Mutating a minibinder against an RNA 2',3'-cyclic phosphodiesterase

Target, the Shimazuella enzyme or one domain of it: MSQKDERRTFVAVPVPTSLKKQLSAWIEEKRDELSFRKWIHQQDIHITLHFLGGTSSSQLEQILNTLHDLCKKEVPFSLSVDRFGTFGNNKQPHIFWAGVAGELDRLHQLQKRVTAALQPIGFPAEIRPYHPHITLARKYAADDFPQRSLSALDVVSGSWTVDEIVLYESILGKEPMYHVVQTFPFGK

Starting binder, 68 residues: MTEEEKEVRAYLAQLARKMGIEPYADALAKLLEENPDFSGFSFDNYWQLEDRMFELAEEKGLEIDYPF

Backbone model:
Amino acid sequence: MSQKDERRTFVAVPVPTSLKKQLSAWIEEKRDELSFRKWIHQQDIHITLHFLGGTSSSQLEQILNTLHDLCKKEVPFSLSVDRFGTFGNNKQPHIFWAGVAGELDRLHQLQKRVTAALQPIGFPAEIRPYHPHITLARKYAADDFPQRSLSALDVVSGSWTVDEIVLYESILGKEPMYHVVQTFPFGK
Amino acid sequence: MTEEEKEVRAYLAQLARKMGIEPYADALAKLLEENPDFSGFSFDNYWQLEDRMFELAEEKGLEIDYPF
């Protein structure tokens, strides 16, 4: 049973506005060719670090302080988009995504530090391995998703410097669904 | 039950709690186990298990959307 004053939150690496626009333009080009039930809104594009779920006001206050202190010790690093892929059934994939490349060890270490820092506040570590990705669409609704065509698609090119993370609130029923609660810049 | 099966079941229960659908966790697990195509709880098919769980919630009128 959810509490009345709980917000639904997650921690993410933001994707630059220019790359969000490029991915969204690609989505608009392909929307009629790929029968996914739901395509991500441009403003909702992100790379998840840790899904927190229900977050009380007391927990939220602790998250803000913890991420502030953690991030001032973090050093910027580079990421890029490398390819398209899917999770789930190859003929009817459940998730269609853009892959992340670059300094992936740095990204995995950041994810581990964020997860560890938030455990004392009441947010257990993820049980499954972390697989960074950018979700573009969910639930392919036709038959025989064109897996072979993925390798022939031009990947949206672009690299960027990761120098902050974001705490998002998820608001069901809205588009865009994810709203910034707070950003946390990295230190020098 | 293998250690992997235990971990996947714990994952699904954790996810249901995060999504606010914990009261249906046992019902969802039971329906998945009764599925004739169900190959067991593993990290190789966890996305299929997630999708089935969300479909059951949607059939009961719940709105499902989560950030991964």

The binder's helix 1 lies against target Phe51 and the loop carrying Glu126, Ile127 and Arg128. Helix 3 faces target His94, Arg128 and Lys139, while the C-terminal tail reaches target Phe10, His46, Thr48 and Arg138. All structures and binding effects here are computed, not measured. Mutations are always in the binder, and each mutant is compared with the parent sequence, the best design so far.

Q: What do F43M and D51N in helix 3 do together with F68Y in the tail?

A: Predicted binding is essentially unchanged, so the parent sequence stays. Met43 gives up the packing on target Arg128. Neutral Asn51 still hydrogen-bonds to target His94 but loses the salt bridge to Lys139. Tyr68 moves from target Phe51 to Ile95. New contacts from helix 1 to target Arg8 may compensate.

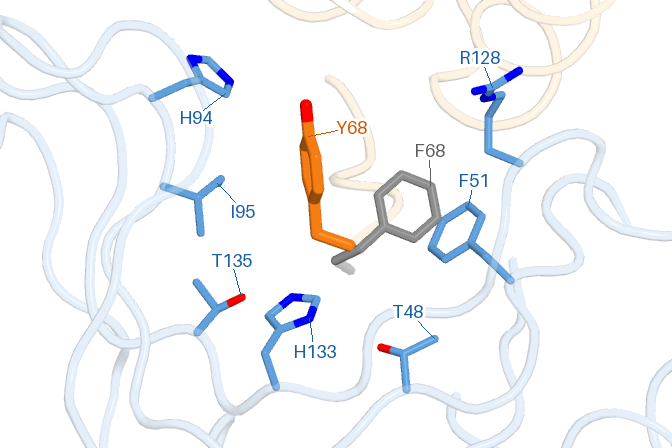
F68Y near target Phe51 and Ile95, with the old side chain gray, the new one orange and target residues blue. The close-ups each come from a single predicted structure, whose polar contacts are dashed; the text follows the consensus of the predictions, so the two can differ.

Q: What does P67D do in the tail?

A: It brings a predicted loss and is dropped. Pro67 packs on target Phe10 and Phe51, and its backbone hydrogen-bonds to target His46 and Thr48. A charged aspartate probably replaces that rigid, nonpolar ring poorly, but the mutant has no reliable modelled placement to check.

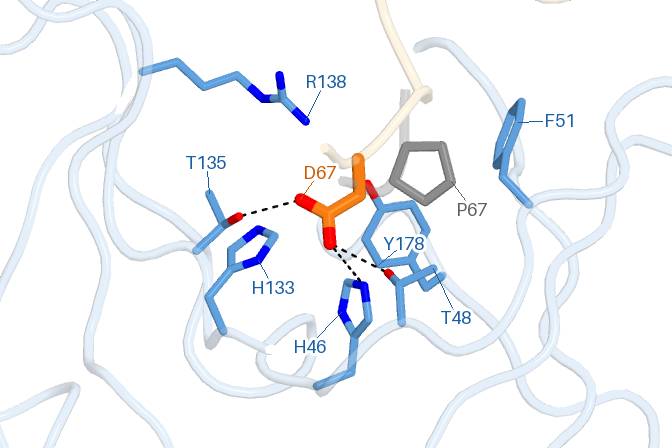
P67D beside target His46, Thr48 and Phe51.

Q: How does Q14F in helix 1 fare?

A: The result is a predicted loss, and the parent sequence stands. Gln14 rests on target Ile127, seemingly a reasonable partner for phenylalanine. The mutant's position on the target is uncertain, however, leaving the cause open.

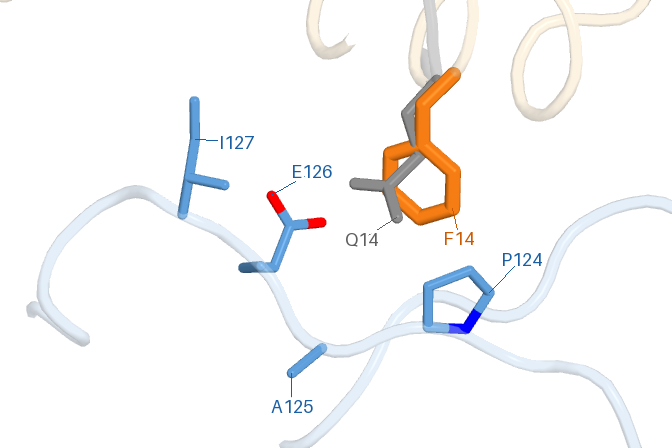
Q14F beside target Glu126 and Ile127.

Q: What follows from Y11Q in helix 1 with Y46W and E50Q in helix 3?

A: The prediction hardly moves, and none is kept. Tyr11 and Tyr46 lose their hydrogen bonds to target Arg128, and Glu50 its salt bridge. Trp46 still packs on that arginine, while Gln11 bonds to the backbone of target Ile127. The polar links to Arg128 therefore seem replaceable.

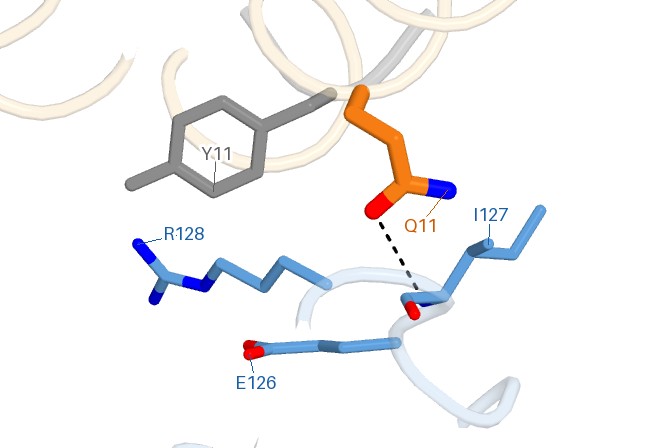
Y11Q near target Ile127 and Arg128.

Q: What happens when P67D joins Y11F and D51E?

A: Predicted binding stays level, and the parent sequence remains. Phe11 keeps its packing without the hydroxyl's hydrogen bond, and the longer Glu51 retains target His94 and Lys139. Asp67 leaves the proline's site for a salt bridge with target Arg138 and contacts with Tyr178. The companions apparently offset P67D, though either could be responsible.

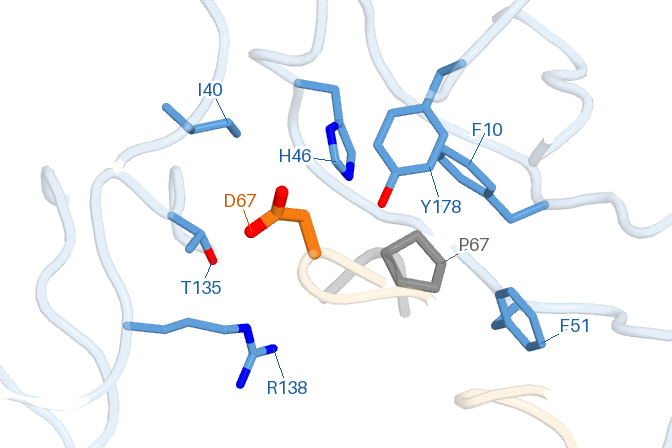
P67D with target Phe10, Arg138 and Tyr178.

Q: What do E7H, K18S and M19E do to helix 1?

A: They cause a large predicted loss and are discarded. In the parent sequence, Glu7 only grazes target Ile127, Lys18 and Met19 pack on target Phe51, and Lys18 pairs with target Glu126. Removing a positive charge and adding a negative one near that glutamate may hurt, but no dependable bound structure emerges.

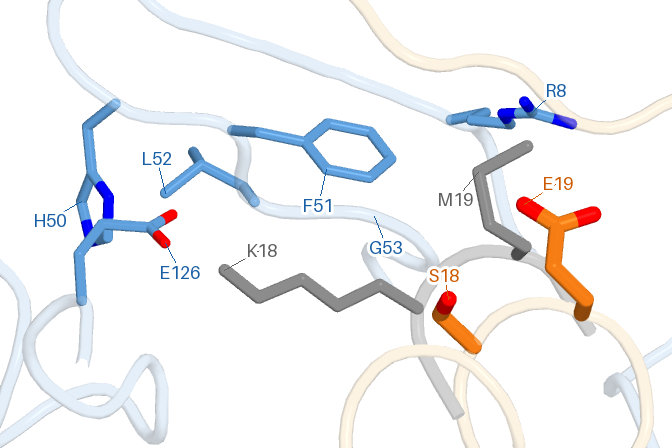
K18S and M19E, laid onto the parent's pose, near target Phe51 and Glu126.

Q: What does adding a hydroxyl in helix 3, F43Y, achieve?

A: It gives a predicted gain and enters the parent sequence. The position's own contacts do not explain this: Phe43 packs on target Arg128, whereas Tyr43 has no consistent partner. The benefit may be indirect, since the tail's Phe68 now reaches target Phe87 and Ile95, and Asp65 reaches target Tyr178.

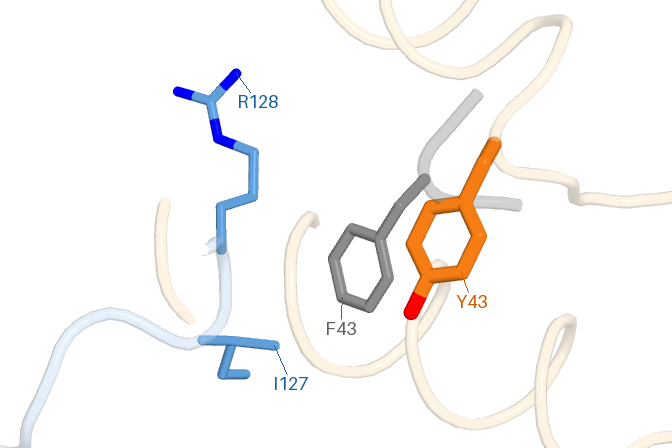
F43Y near target Ile127 and Arg128.

Q: How do Q48F and E58N in helix 3 fare with Y66E in the tail?

A: A predicted loss rules them out. Gln48 and Glu58 only skim the target, while Tyr66 packs on target Phe51 and bonds to Arg138 through its own backbone. With the mutant's placement unresolved, no single mutation can be blamed.

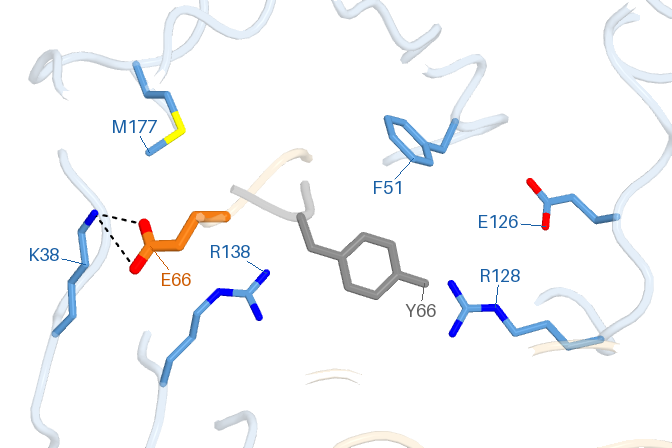
Y66E near target Phe51 and Arg138.

Q: What about D51A in helix 3 with E63L and Y66S in the tail?

A: This is a predicted loss, so the parent sequence holds. Ala51 keeps touching target His94 but cannot form a salt bridge with Lys139. Leu63 loses the hydrogen bond to target Gly173 and scarcely meets Leu172. Ser66 trades packing on target Phe51 for another hydrogen bond to Arg138.

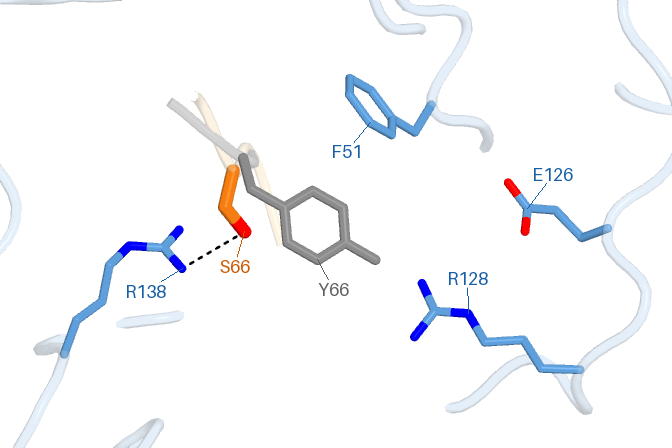
Y66S near target Phe51 and Arg138.

Q: And if D51A and E63L come with L15M in helix 1?

A: The combination yields a predicted gain, and all three are carried forward. Met15 packs on target Phe51 as leucine did. Ala51 sits against target His94 and Ile95, and Leu63 against target Leu172, suggesting that nonpolar contact can replace polar bonds here. Both adding Met15 and keeping Tyr66 distinguish this mutant from the previous one, so neither gets sole credit.

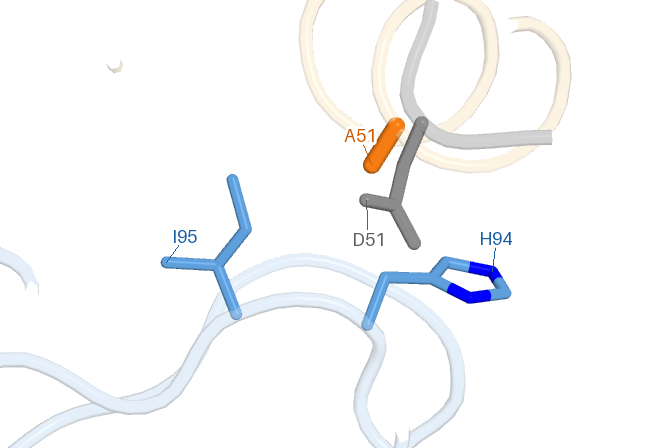
D51A by target His94 and Ile95, with the old binder laid onto the new pose.

Q: What results from W47V and F54E in helix 3 together with Y66S?

A: A predicted gain makes this the parent sequence. The smaller Val47 keeps target Phe87 and exchanges Arg128, His131 and His133 for Gly88 and His94. Tyr43 now packs on target Phe87 and Arg128, perhaps using the freed space. Where Phe54 merely leans on target Arg138, Glu54 forms a salt bridge and also hydrogen-bonds to target His94, a plausible match for this basic surface. Ser66 sheds packing on target Ile95 but keeps the backbone bond to Arg138.

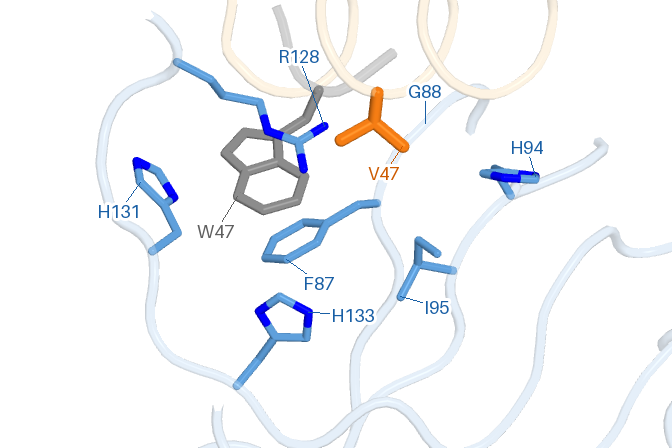
W47V among target Phe87, Gly88, His94 and Arg128.

Q: What do A10Y and K18A in helix 1 do with G20D just beyond it?

A: The predicted loss is large, and they are set aside. Tyr10 gains packing on target Ile127, and Asp20, like glycine, only brushes target Arg8. Ala18 loses the salt bridge to target Glu126 and the hydrogen bond to the backbone of target Phe51, while Gln14 lets go of Ile127. A loosened helix 1 is a likely contributor.

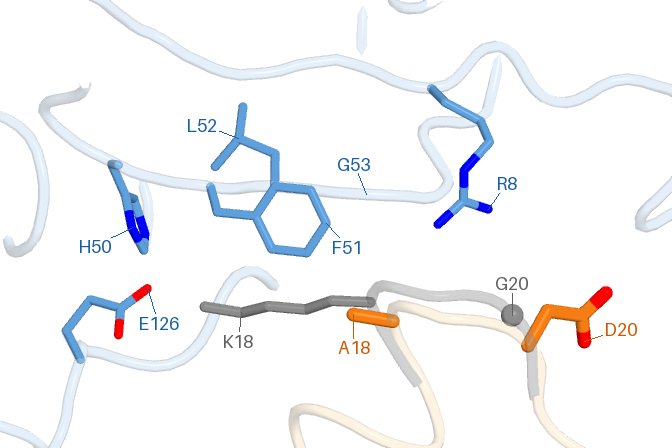
K18A and G20D near target Arg8, Phe51 and Glu126.

Q: What does F68I do at the C-terminus?

A: Alone, it produces a large predicted loss and is not kept. Phe68 packs on target Thr48, Phe51, Glu126 and Arg128. Branched Ile68 keeps only Arg128 of these, shifts toward target Phe87, Ile95 and His133, and loses its backbone bond to Thr135. Binder Glu50 and Glu54 also release target Arg138. Shape seems to matter beyond hydrophobicity.

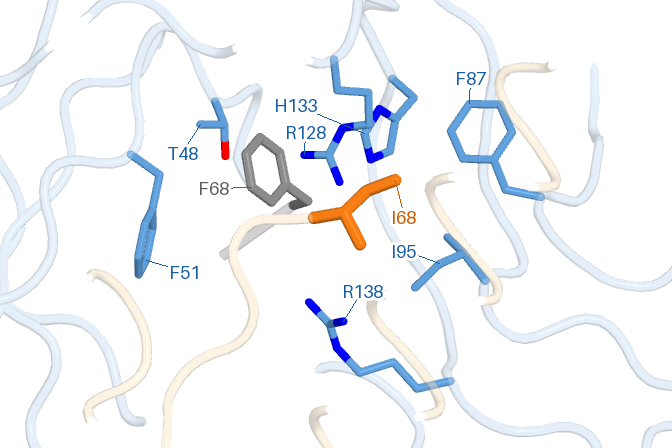
F68I among target Thr48, Phe51, Phe87 and Ile95.

Q: How does F68Y fare alongside Y46Q and L63F?

A: A large predicted loss leaves the parent sequence in place. Gln46 loses target Pro129, while Phe63 adds target Gly173. Tyr68 turns from target Thr48 and Phe51 toward Phe87 and Ile95, hydrogen-bonding to Arg128. Since F68Y is tolerated in the first mutant, its cost may depend on context, or the companions may be responsible.

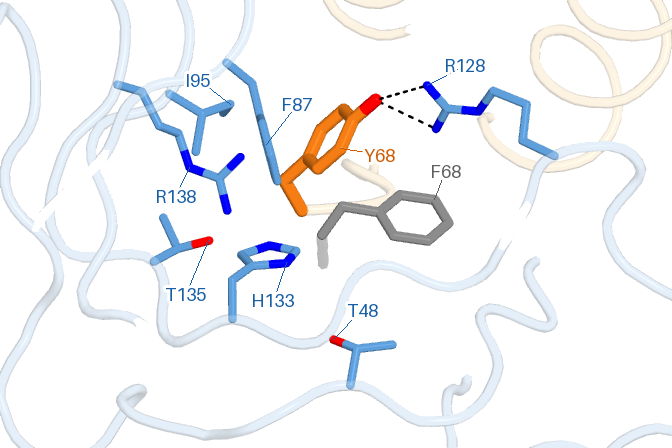
F68Y with target Thr48, Phe87, Ile95 and Arg128.

Q: What comes of K18R, E58D and P67E?

A: They bring a large predicted loss and are rejected. Arg18 preserves lysine's contacts and adds a bond to target Pro124. The shorter Asp58 no longer reaches target Arg37. Glu67 abandons target Phe10, Phe51, His46 and Thr48 for Tyr178. The lost contacts point toward positions 58 and 67, without separating them.

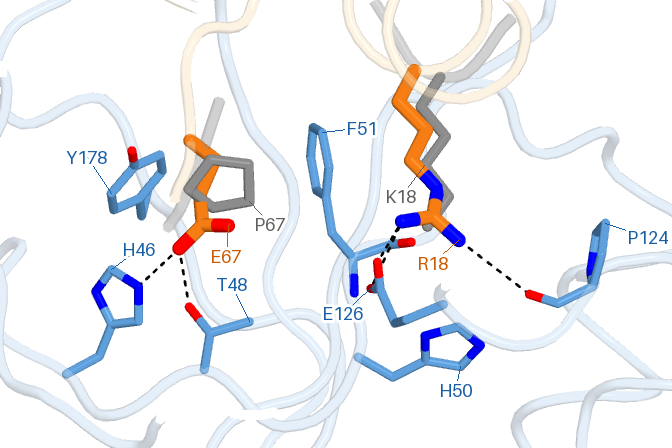
K18R and P67E near target Phe51, Glu126 and Tyr178.

The best design carries L15M, F43Y, W47V, D51A, F54E, E63L and Y66S. It has a confidently modelled interface and a large predicted gain over the start.

Final binder: MTEEEKEVRAYLAQMARKMGIEPYADALAKLLEENPDFSGFSYDNYVQLEARMEELAEEKGLLIDSPF

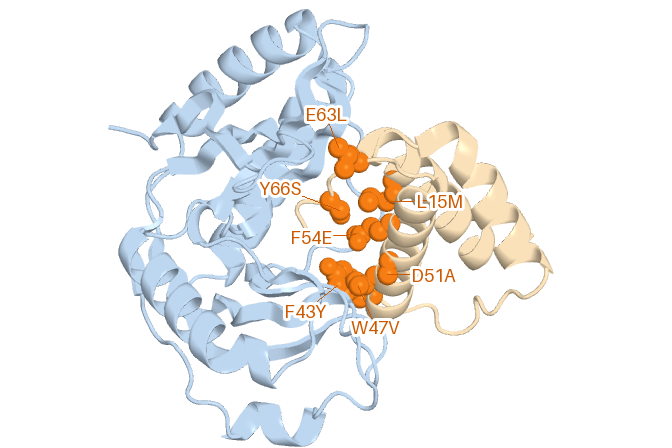
The final complex, target pale blue and binder pale orange, with side chains that differ from the start as orange spheres.

The predictions favor a tail ending in Pro67 and Phe68, packed around target Phe51, with backbone bonds to target His46, Thr48, Thr135 and Arg138. In helix 1 they favor nonpolar Met15 on target Phe51, Gln14 along target Ile127, and a long, positive side chain at 18 facing target Glu126. In helix 3 they favor Tyr43 against target Arg128, small nonpolar residues at 47 and 51 by target His94, and glutamates at 50, 54 and 58 facing the target's arginines. Leu63 suits target Leu172. Much of this support comes from combined mutations.

The clearest changes to avoid, each a predicted loss on its own, are isoleucine at 68, aspartate at 67 and phenylalanine at 14. Shortening Lys18 also looks risky, although it is only tested alongside other mutations.